The target, a BLUF domain-containing protein from Stenotrophomonas: MTLHALVYFSQAISGLTIDQIDDLTQDAAEHNHLAGVTGILLTDGIHFLQYIEGPEDGLALTYSRILNARSHTEIVELGRSRGGQRRFPYRSMRWIPVDEPELRIAVRSDWRGLAQRRVRLIEGISHTGIDRMRSVVGPYIN

The starting design, an 84-residue minibinder: SERERRRELQREQLRLFIAMAREARNLEDPDIKAEAYRKAELYQRLASEAAKSSSPSAIPTMERIIRGRTDVIERFAAALRREQ

Backbone model:
């Protein structure tokens, strides 16, 4: 099974409320489950940074829904990969709050190598977007 | 209006949820950190339950939850300052 992955950044609608985030993630989770997609949504209440992964056809359907969603605008794809393993198998969609500085760091991280981890020449330190997302997700997987 | 007030309170709860998550993430003491995450989840469930009610009595409940969250955030901010 070949998994694809995608990460994007966007601007959430003005005046976003917690109910609206809960509703959109629950709706996304239902569709993602049927498509074999899992994902993580980071938000500071103003922006979205979302990572999704799954089979090619399921991911394509999921991303089409994302591009047409009215919950956000100015969508920028930060990275994409083919032929990886599932990295965040926990939920069909989970949202996690971050503050604006933490979101900015994640957005500026290296997403180009989603499936292409290079051997690091620096003492095991890697600041890829995946590594940052793992750090953010860790407290919530229980 | 009640509708406007409810939306205002829901936006404030989102800000507080984000603030609580930041405090919990920055704490180093593992016992205090775990408690901070447990409190964040508890208050989020209370806020979500209150937000689902359309009754006017939900507004005082939301306000109480906001006050409790604010008090908890201050407690964990103080704990973080002691670690620094």
């Amino acid at each position: 099974m070949t998994l694809h992955a995608l990460v994007y950044f966007s601007q959430a609608i003005s005046g976003l409320t917690i109910d609206q985030i809960d509703d959109l993630t629950q709706d996304a989770a239902e569709h993602n489950h049927l498509a074999g997609v899992t994902g993580i949504l980071l938000t500071d209440g103003i922006h979205f940074l979302q990572y999704i992964e799954g089979p090619e056809d399921g991911l394509a359907l999921t991303y089409s829904r994302i591009l047409n969603a009215r919950s956000h605008t100015e969508i920028v794809e930060l990275g994409r990969s083919r032929g990886g393993q599932r990295r965040f198998p926990y939920r069909s969609m989970r949202w996690i709050p971050v503050d604006e500085p933490e979101l900015r760091i994640a957005v500026r991280s290296d997403w180009r190598g989603l499936a292409q981890r290079r051997v690091r020449l620096i003492e095991g330190i890697s600041h890829t977007g995946i590594d940052r997302m793992r750090s953010v997700v860790g407290p919530y997987i229980n | 209006s009640e509708r406007e007030r409810r939306r205002e309170l829901q936006r404030e709860q989102l800000r507080l949820f984000i603030a609580m998550a930041r405090e919990a993430r920055n704490l180093e003491d593992p016992d205090i950190k775990a408690e901070a995450y447990r409190k964040a989840e508890l208050y989020q469930r209370l806020a979500s339950e209150a937000a689902k009610s359309s009754s006017p009595s939900a507004i005082p409940t939301m306000e109480r939850i906001i006050r409790g969250r604010t008090d908890v955030i201050e407690r964990f901010a103080a704990a973080l300052r002691r670690e620094q």

The site combined nonpolar side chains (the target's Ile18, Ile21, Trp95 and Pro97) with charged ones, mostly acidic (its Asp19, Asp22, Asp44, Asp99 and Glu102, plus Arg94). The binder met this surface with its first two helices. Every structure and change in binding described here was computed, not measured. Each step made one or more mutations in the best design so far.

The first step paired R7T with L14Y in helix 1. Binder Arg7 only grazed target Thr17, while binder Leu14 nestled against the target's Ile18, Ile21 and Trp95. For predicted binding, the pair was detrimental. The variant had no reliable placement on the target. Tyrosine may have been too bulky or polar for that patch, but its effect could not be separated from that of R7T.

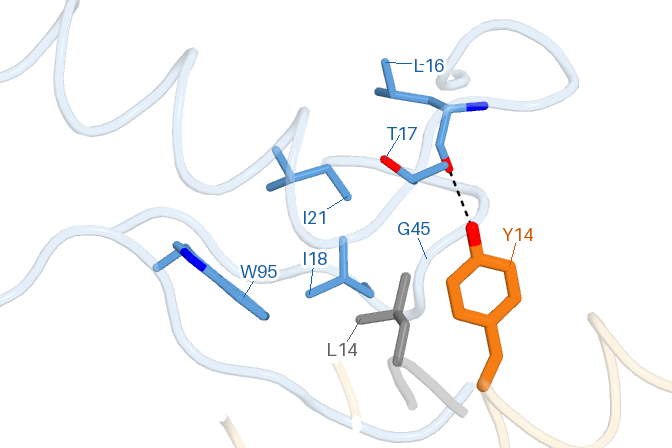
L14Y, with the old side chain in gray, the new one in orange and target residues, including Ile18, Ile21 and Trp95, in blue. Only one of the repeated predictions is pictured each time, with dashes for its possible hydrogen bonds; the text goes by what most predictions agree on, which may be fewer bonds.

Q44E changed a helix 2 glutamine that rested on target Ile18. With this mutation, the modelled complex seemed more loosely bound. Its new contacts were uncertain, but glutamate has nearly the shape of glutamine, so the likely problem was negative charge near target Asp22.

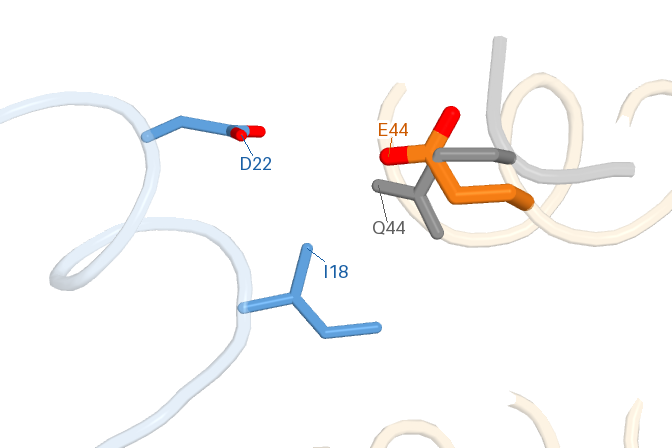
Q44E beside target Ile18 and Asp22.

Next came Q10D with I18T, both in helix 1. Binder Gln10 touched target Thr17 and Asp19, and binder Ile18 lay against target Asp44, Pro97 and Asp99. Predicted binding trailed that of the starting design, and no clear arrangement emerged. The aspartate may have repelled target Asp19, the smaller threonine may have covered less surface, or both.

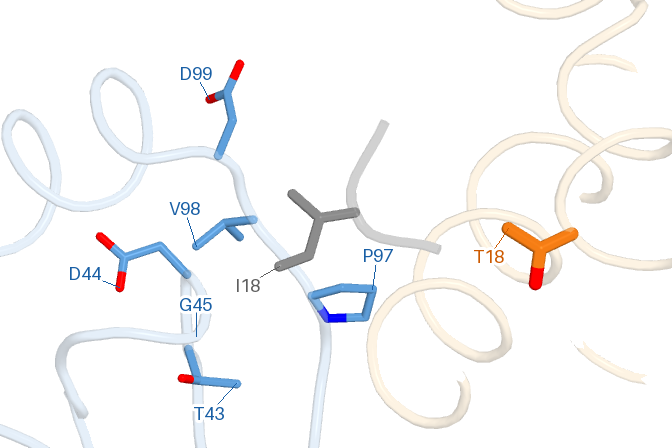
I18T, overlaid on the earlier pose, near target Asp44, Pro97 and Asp99.

I18A alone trimmed that same binder isoleucine to a methyl group. The variant was predicted to be a worse binder than the start. Its position on the target was unresolved, but alanine probably could not fill the space beside target Pro97.

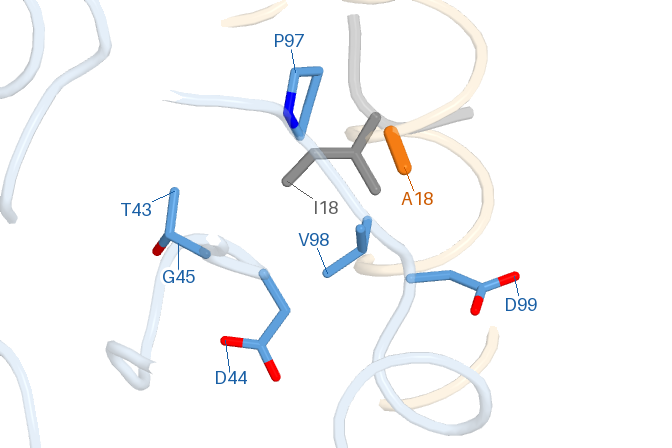
I18A with target Asp44, Pro97 and Asp99.

Q10R put a positive charge where the binder's glutamine met target Thr17 and Asp19. Computed binding stayed about the same, and the mutation was not kept. Arginine can pair with aspartate, but there was no dependable structure to show that it did here.

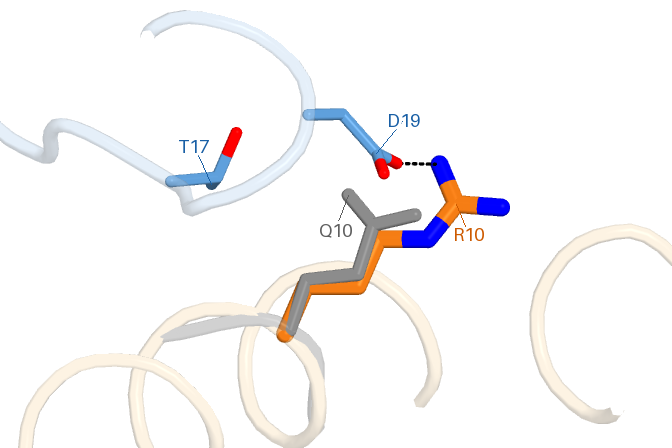
Q10R next to target Thr17 and Asp19.

S48A removed a helix 2 hydroxyl that hydrogen-bonded to target Asp22. Modelled with the target, the variant seemed no different as a binder, so serine stayed. The new geometry was uncertain. Perhaps the bond was worth little in competition with water, or alanine's preference for helices offset its loss.

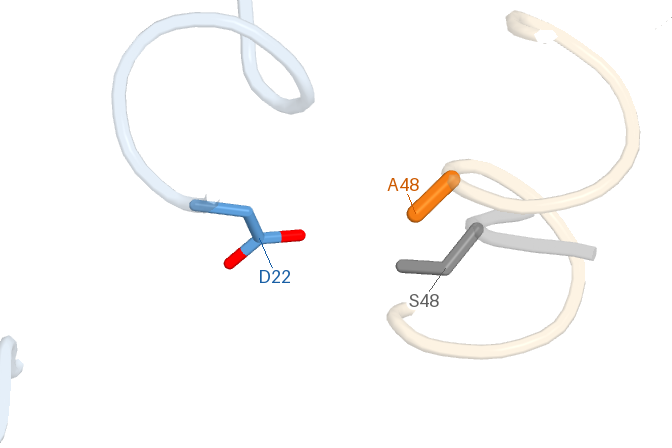
S48A opposite target Asp22.

L14R and R25K came together in helix 1. Binder Leu14 sat on the nonpolar patch around target Trp95, while binder Arg25 formed a salt bridge with target Glu102 and a hydrogen bond to the backbone of target Pro97. The predicted effect on binding was harmful, and the variant could not be placed with confidence. Burying a charge at position 14 is a plausible cause, though lysine's shorter reach may also have mattered.

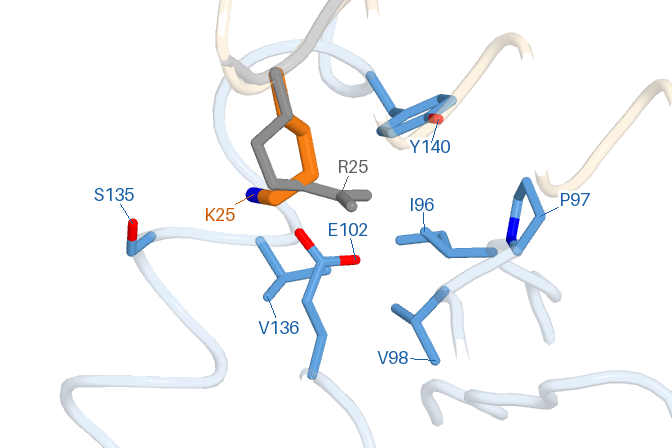
R25K, overlaid on the earlier pose, near target Pro97 and Glu102.

I18N offered a polar amide to target Asp44, Pro97 and Asp99 in place of the binder's isoleucine. The computed complex appeared less tightly bound, with no trustworthy contacts to inspect. Despite the neighboring aspartates, this position seemed to need nonpolar bulk, and asparagine is also a poorer helix former.

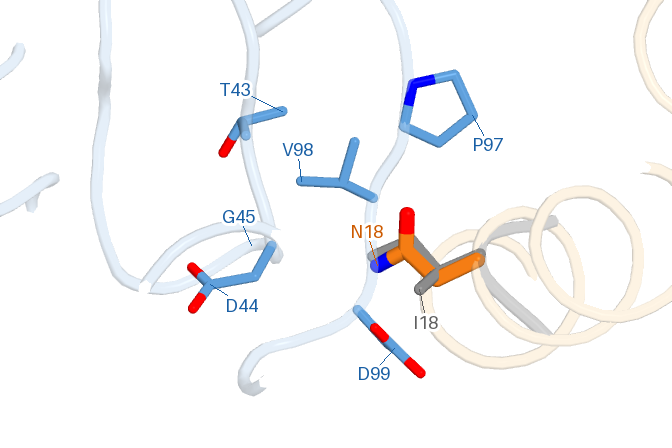
I18N, overlaid on the earlier pose, among target Asp44, Pro97 and Asp99.

E41W replaced the helix 2 glutamate that formed a salt bridge with target Arg94. Predicted binding fell short of the start's. Where the tryptophan settled was unclear, but its ring presumably did not make up for the lost charge pair.

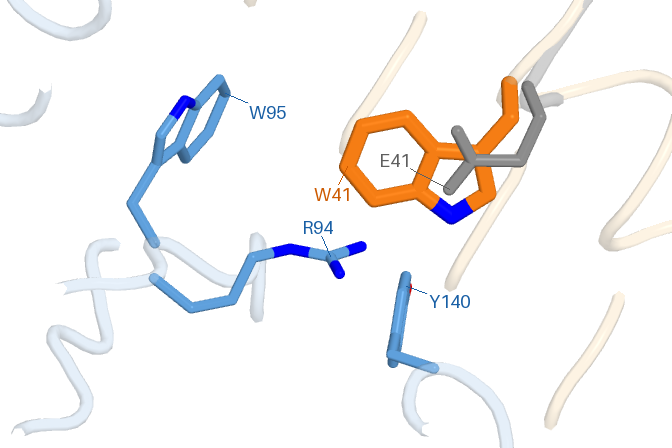
E41W, overlaid on the earlier pose, with target Arg94, Trp95 and Tyr140.

R25M put an uncharged chain in place of the binder arginine that reached target Glu102 and Pro97. This variant was expected to bind less well than the start. No firm pose was available, but methionine cannot form a salt bridge or donate a side-chain hydrogen bond, which probably accounted for the loss.

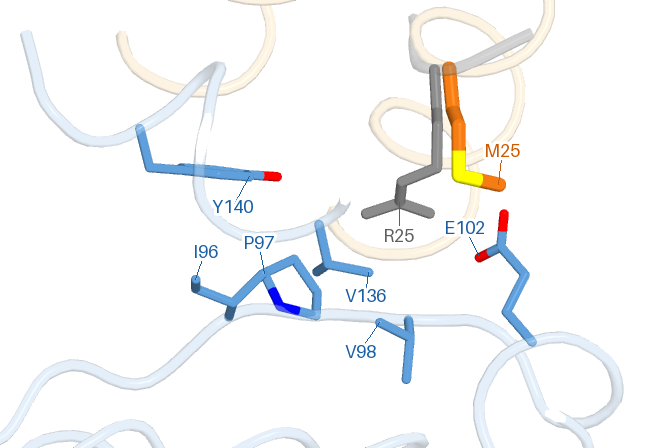
R25M, overlaid on the earlier pose, beside target Pro97 and Glu102.

R11Q and Q13L were then made in helix 1, still on the starting design. Binder Arg11 merely brushed the target's Gly15, Leu16 and Thr17, and binder Gln13 had no lasting contact. Predicted binding improved greatly, and this became the best design so far.

The new Gln11 hydrogen-bonded to the backbone of target Gly15, and the new Leu13 leaned on target Ile18. Binder Gln10 also gained hydrogen bonds to the backbone of target Ile18 and Asp19, while binder Ile18 reached target Val98. A polar anchor and added nonpolar contact may have seated the helix better, though neither mutation was tested alone.

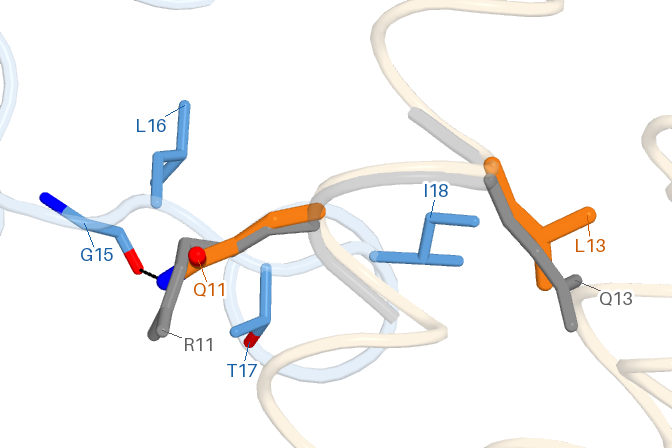
R11Q and Q13L alongside target Gly15, Leu16, Thr17 and Ile18.

On that background, I18H changed the binder isoleucine now touching target Asp44, Val98 and Asp99. In the modelled complex, the variant seemed a far weaker binder and had no well-defined position. A flat, polar ring likely fitted poorly where a branched hydrocarbon had been, in keeping with the alanine and asparagine results.

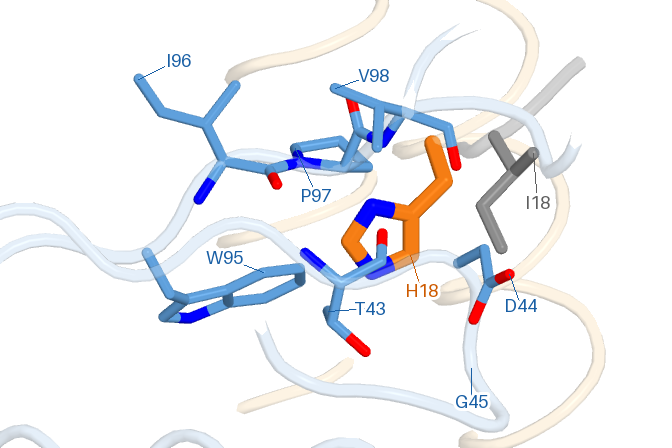
I18H, overlaid on the earlier pose, near target Asp44, Pro97 and Val98.

F17L shrank a helix 1 side chain that contacted target Ile18 and Pro97. For predicted binding, the mutation was beneficial, and it was carried forward. Leucine kept the Pro97 contact. Elsewhere, binder Arg25 gained a salt bridge with target Asp99, binder Gln44 a hydrogen bond to the backbone of target Trp95, and binder Ala51 a contact with target Ile18, although binder Ile18 lost touch with target Val98. The smaller side chain may have let both helices settle more snugly.

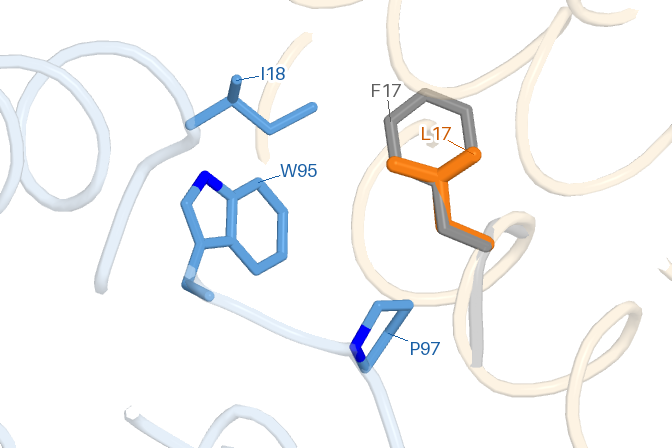
F17L with target Ile18, Trp95 and Pro97.

A40L enlarged a helix 2 alanine that had no consistent contact with the target. The modelled complex seemed about as tightly bound as before, and the mutation was left behind. The leucine reached target Pro97, but the salt bridge between binder Glu41 and target Arg94 disappeared, so gain and loss may have cancelled.

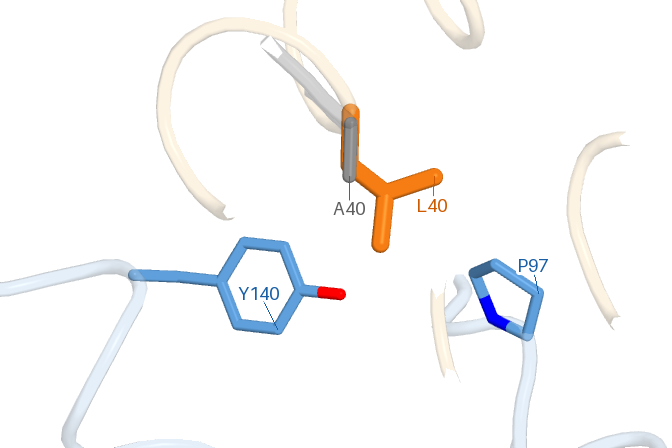
A40L near target Pro97 and Tyr140.

R25P replaced the binder arginine now paired with both Asp99 and Glu102 of the target. Predicted binding lagged far behind that of the best design so far. Proline made no stable contact, and the binder shifted on the target. Losing the salt bridges probably hurt, as with methionine, and proline may also have distorted the helix.

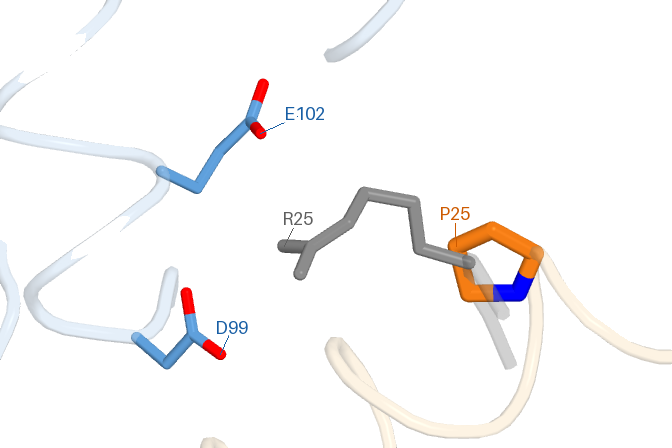
R25P with target Asp99 and Glu102.

L13P was combined with I18A. Binder Leu13 had rested on target Ile18, and binder Ile18 on target Asp44 and Asp99. The variant was predicted to be a far worse binder, and its placement was unreliable. I18A had already been unfavorable alone, and a proline in the middle of helix 1 could well have added to the damage.

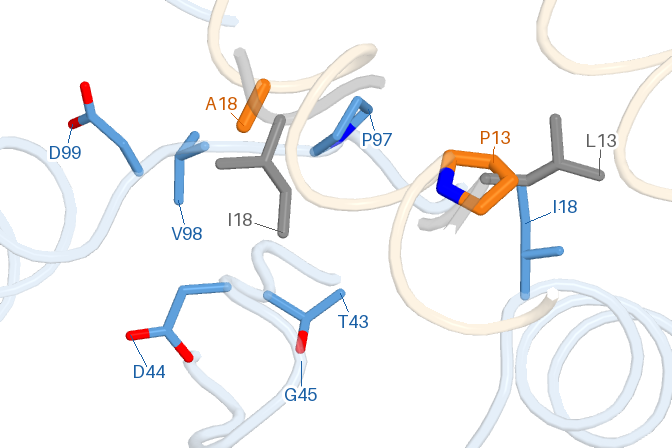
L13P and I18A with target Ile18, Asp44, Pro97 and Asp99.

L17K introduced a charge where the binder's leucine lay against target Pro97. Relative to the best design so far, computed binding deteriorated sharply. The new contacts could not be established, but lysine would likely pay a heavy price for shedding water against this nonpolar surface.

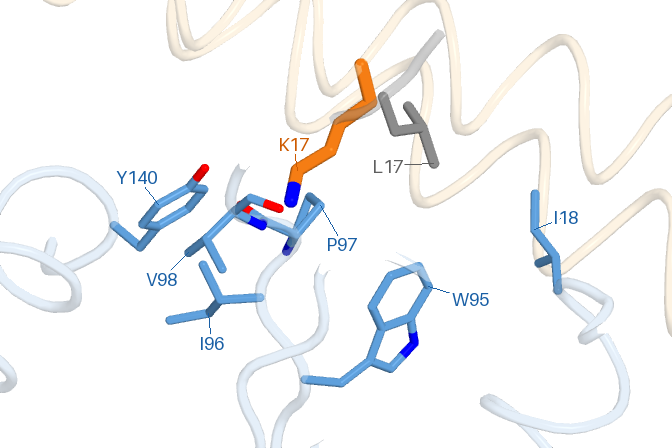
L17K, overlaid on the earlier pose, among target Ile18, Trp95 and Pro97.

R69F changed a helix 3 arginine that made no regular contact with the target. Modelled in complex, the variant seemed a stronger binder, and the mutation was kept. Phenylalanine made no regular contact either, so the interface did not explain the gain. An effect on the binder's own fold is one possibility.

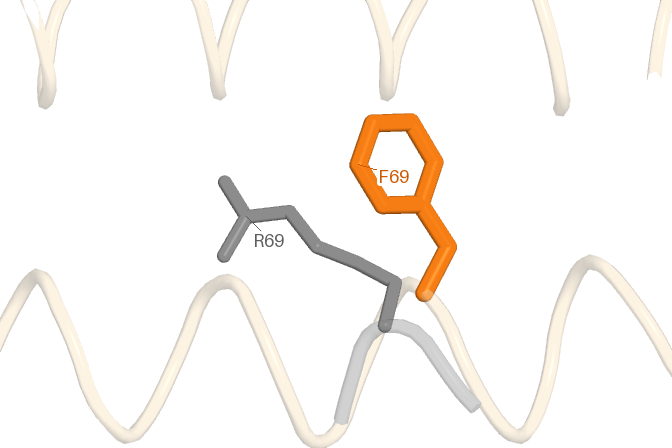
R69F, with no target residue close enough to be drawn.

The best design overall carried R11Q, Q13L, F17L and R69F. It had a confidently modelled interface and was predicted to bind far better than the start.

Its sequence: SERERRRELQQELLRLLIAMAREARNLEDPDIKAEAYRKAELYQRLASEAAKSSSPSAIPTMERIIRGFTDVIERFAAALRREQ

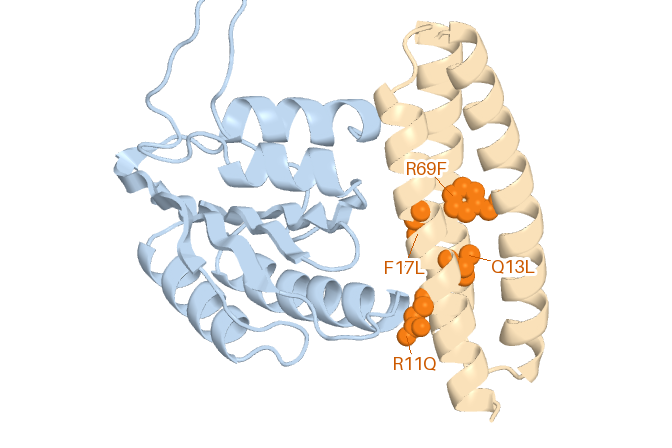
The final complex, with the target in pale blue, the binder in pale orange and side chains that differ from the start as orange spheres.

Against this target, the predictions favored a nonpolar face on helix 1, with binder Leu13, Leu14, Leu17 and Ile18 covering the surface from the target's Ile18 and Ile21 across to its Trp95, Pro97 and Asp99. Binder position 17 did better with leucine than with phenylalanine or lysine, and position 18 preferred isoleucine to every replacement tried. The evidence for positions 13 and 14 came only from paired mutations.

Around that face, the favored design used glutamines at 10, 11 and 44 to hydrogen-bond to the target's backbone. It also matched charges, pairing binder Arg25 with target Asp99 and Glu102, and binder Glu41 with target Arg94. Binder positions 40 and 48 tolerated the changes tried, and phenylalanine at 69 helped from outside the interface. The predictions argued against polar or charged side chains in the nonpolar face, a negative charge at 44, giving up the salt bridges at 25 or 41, and proline in helix 1.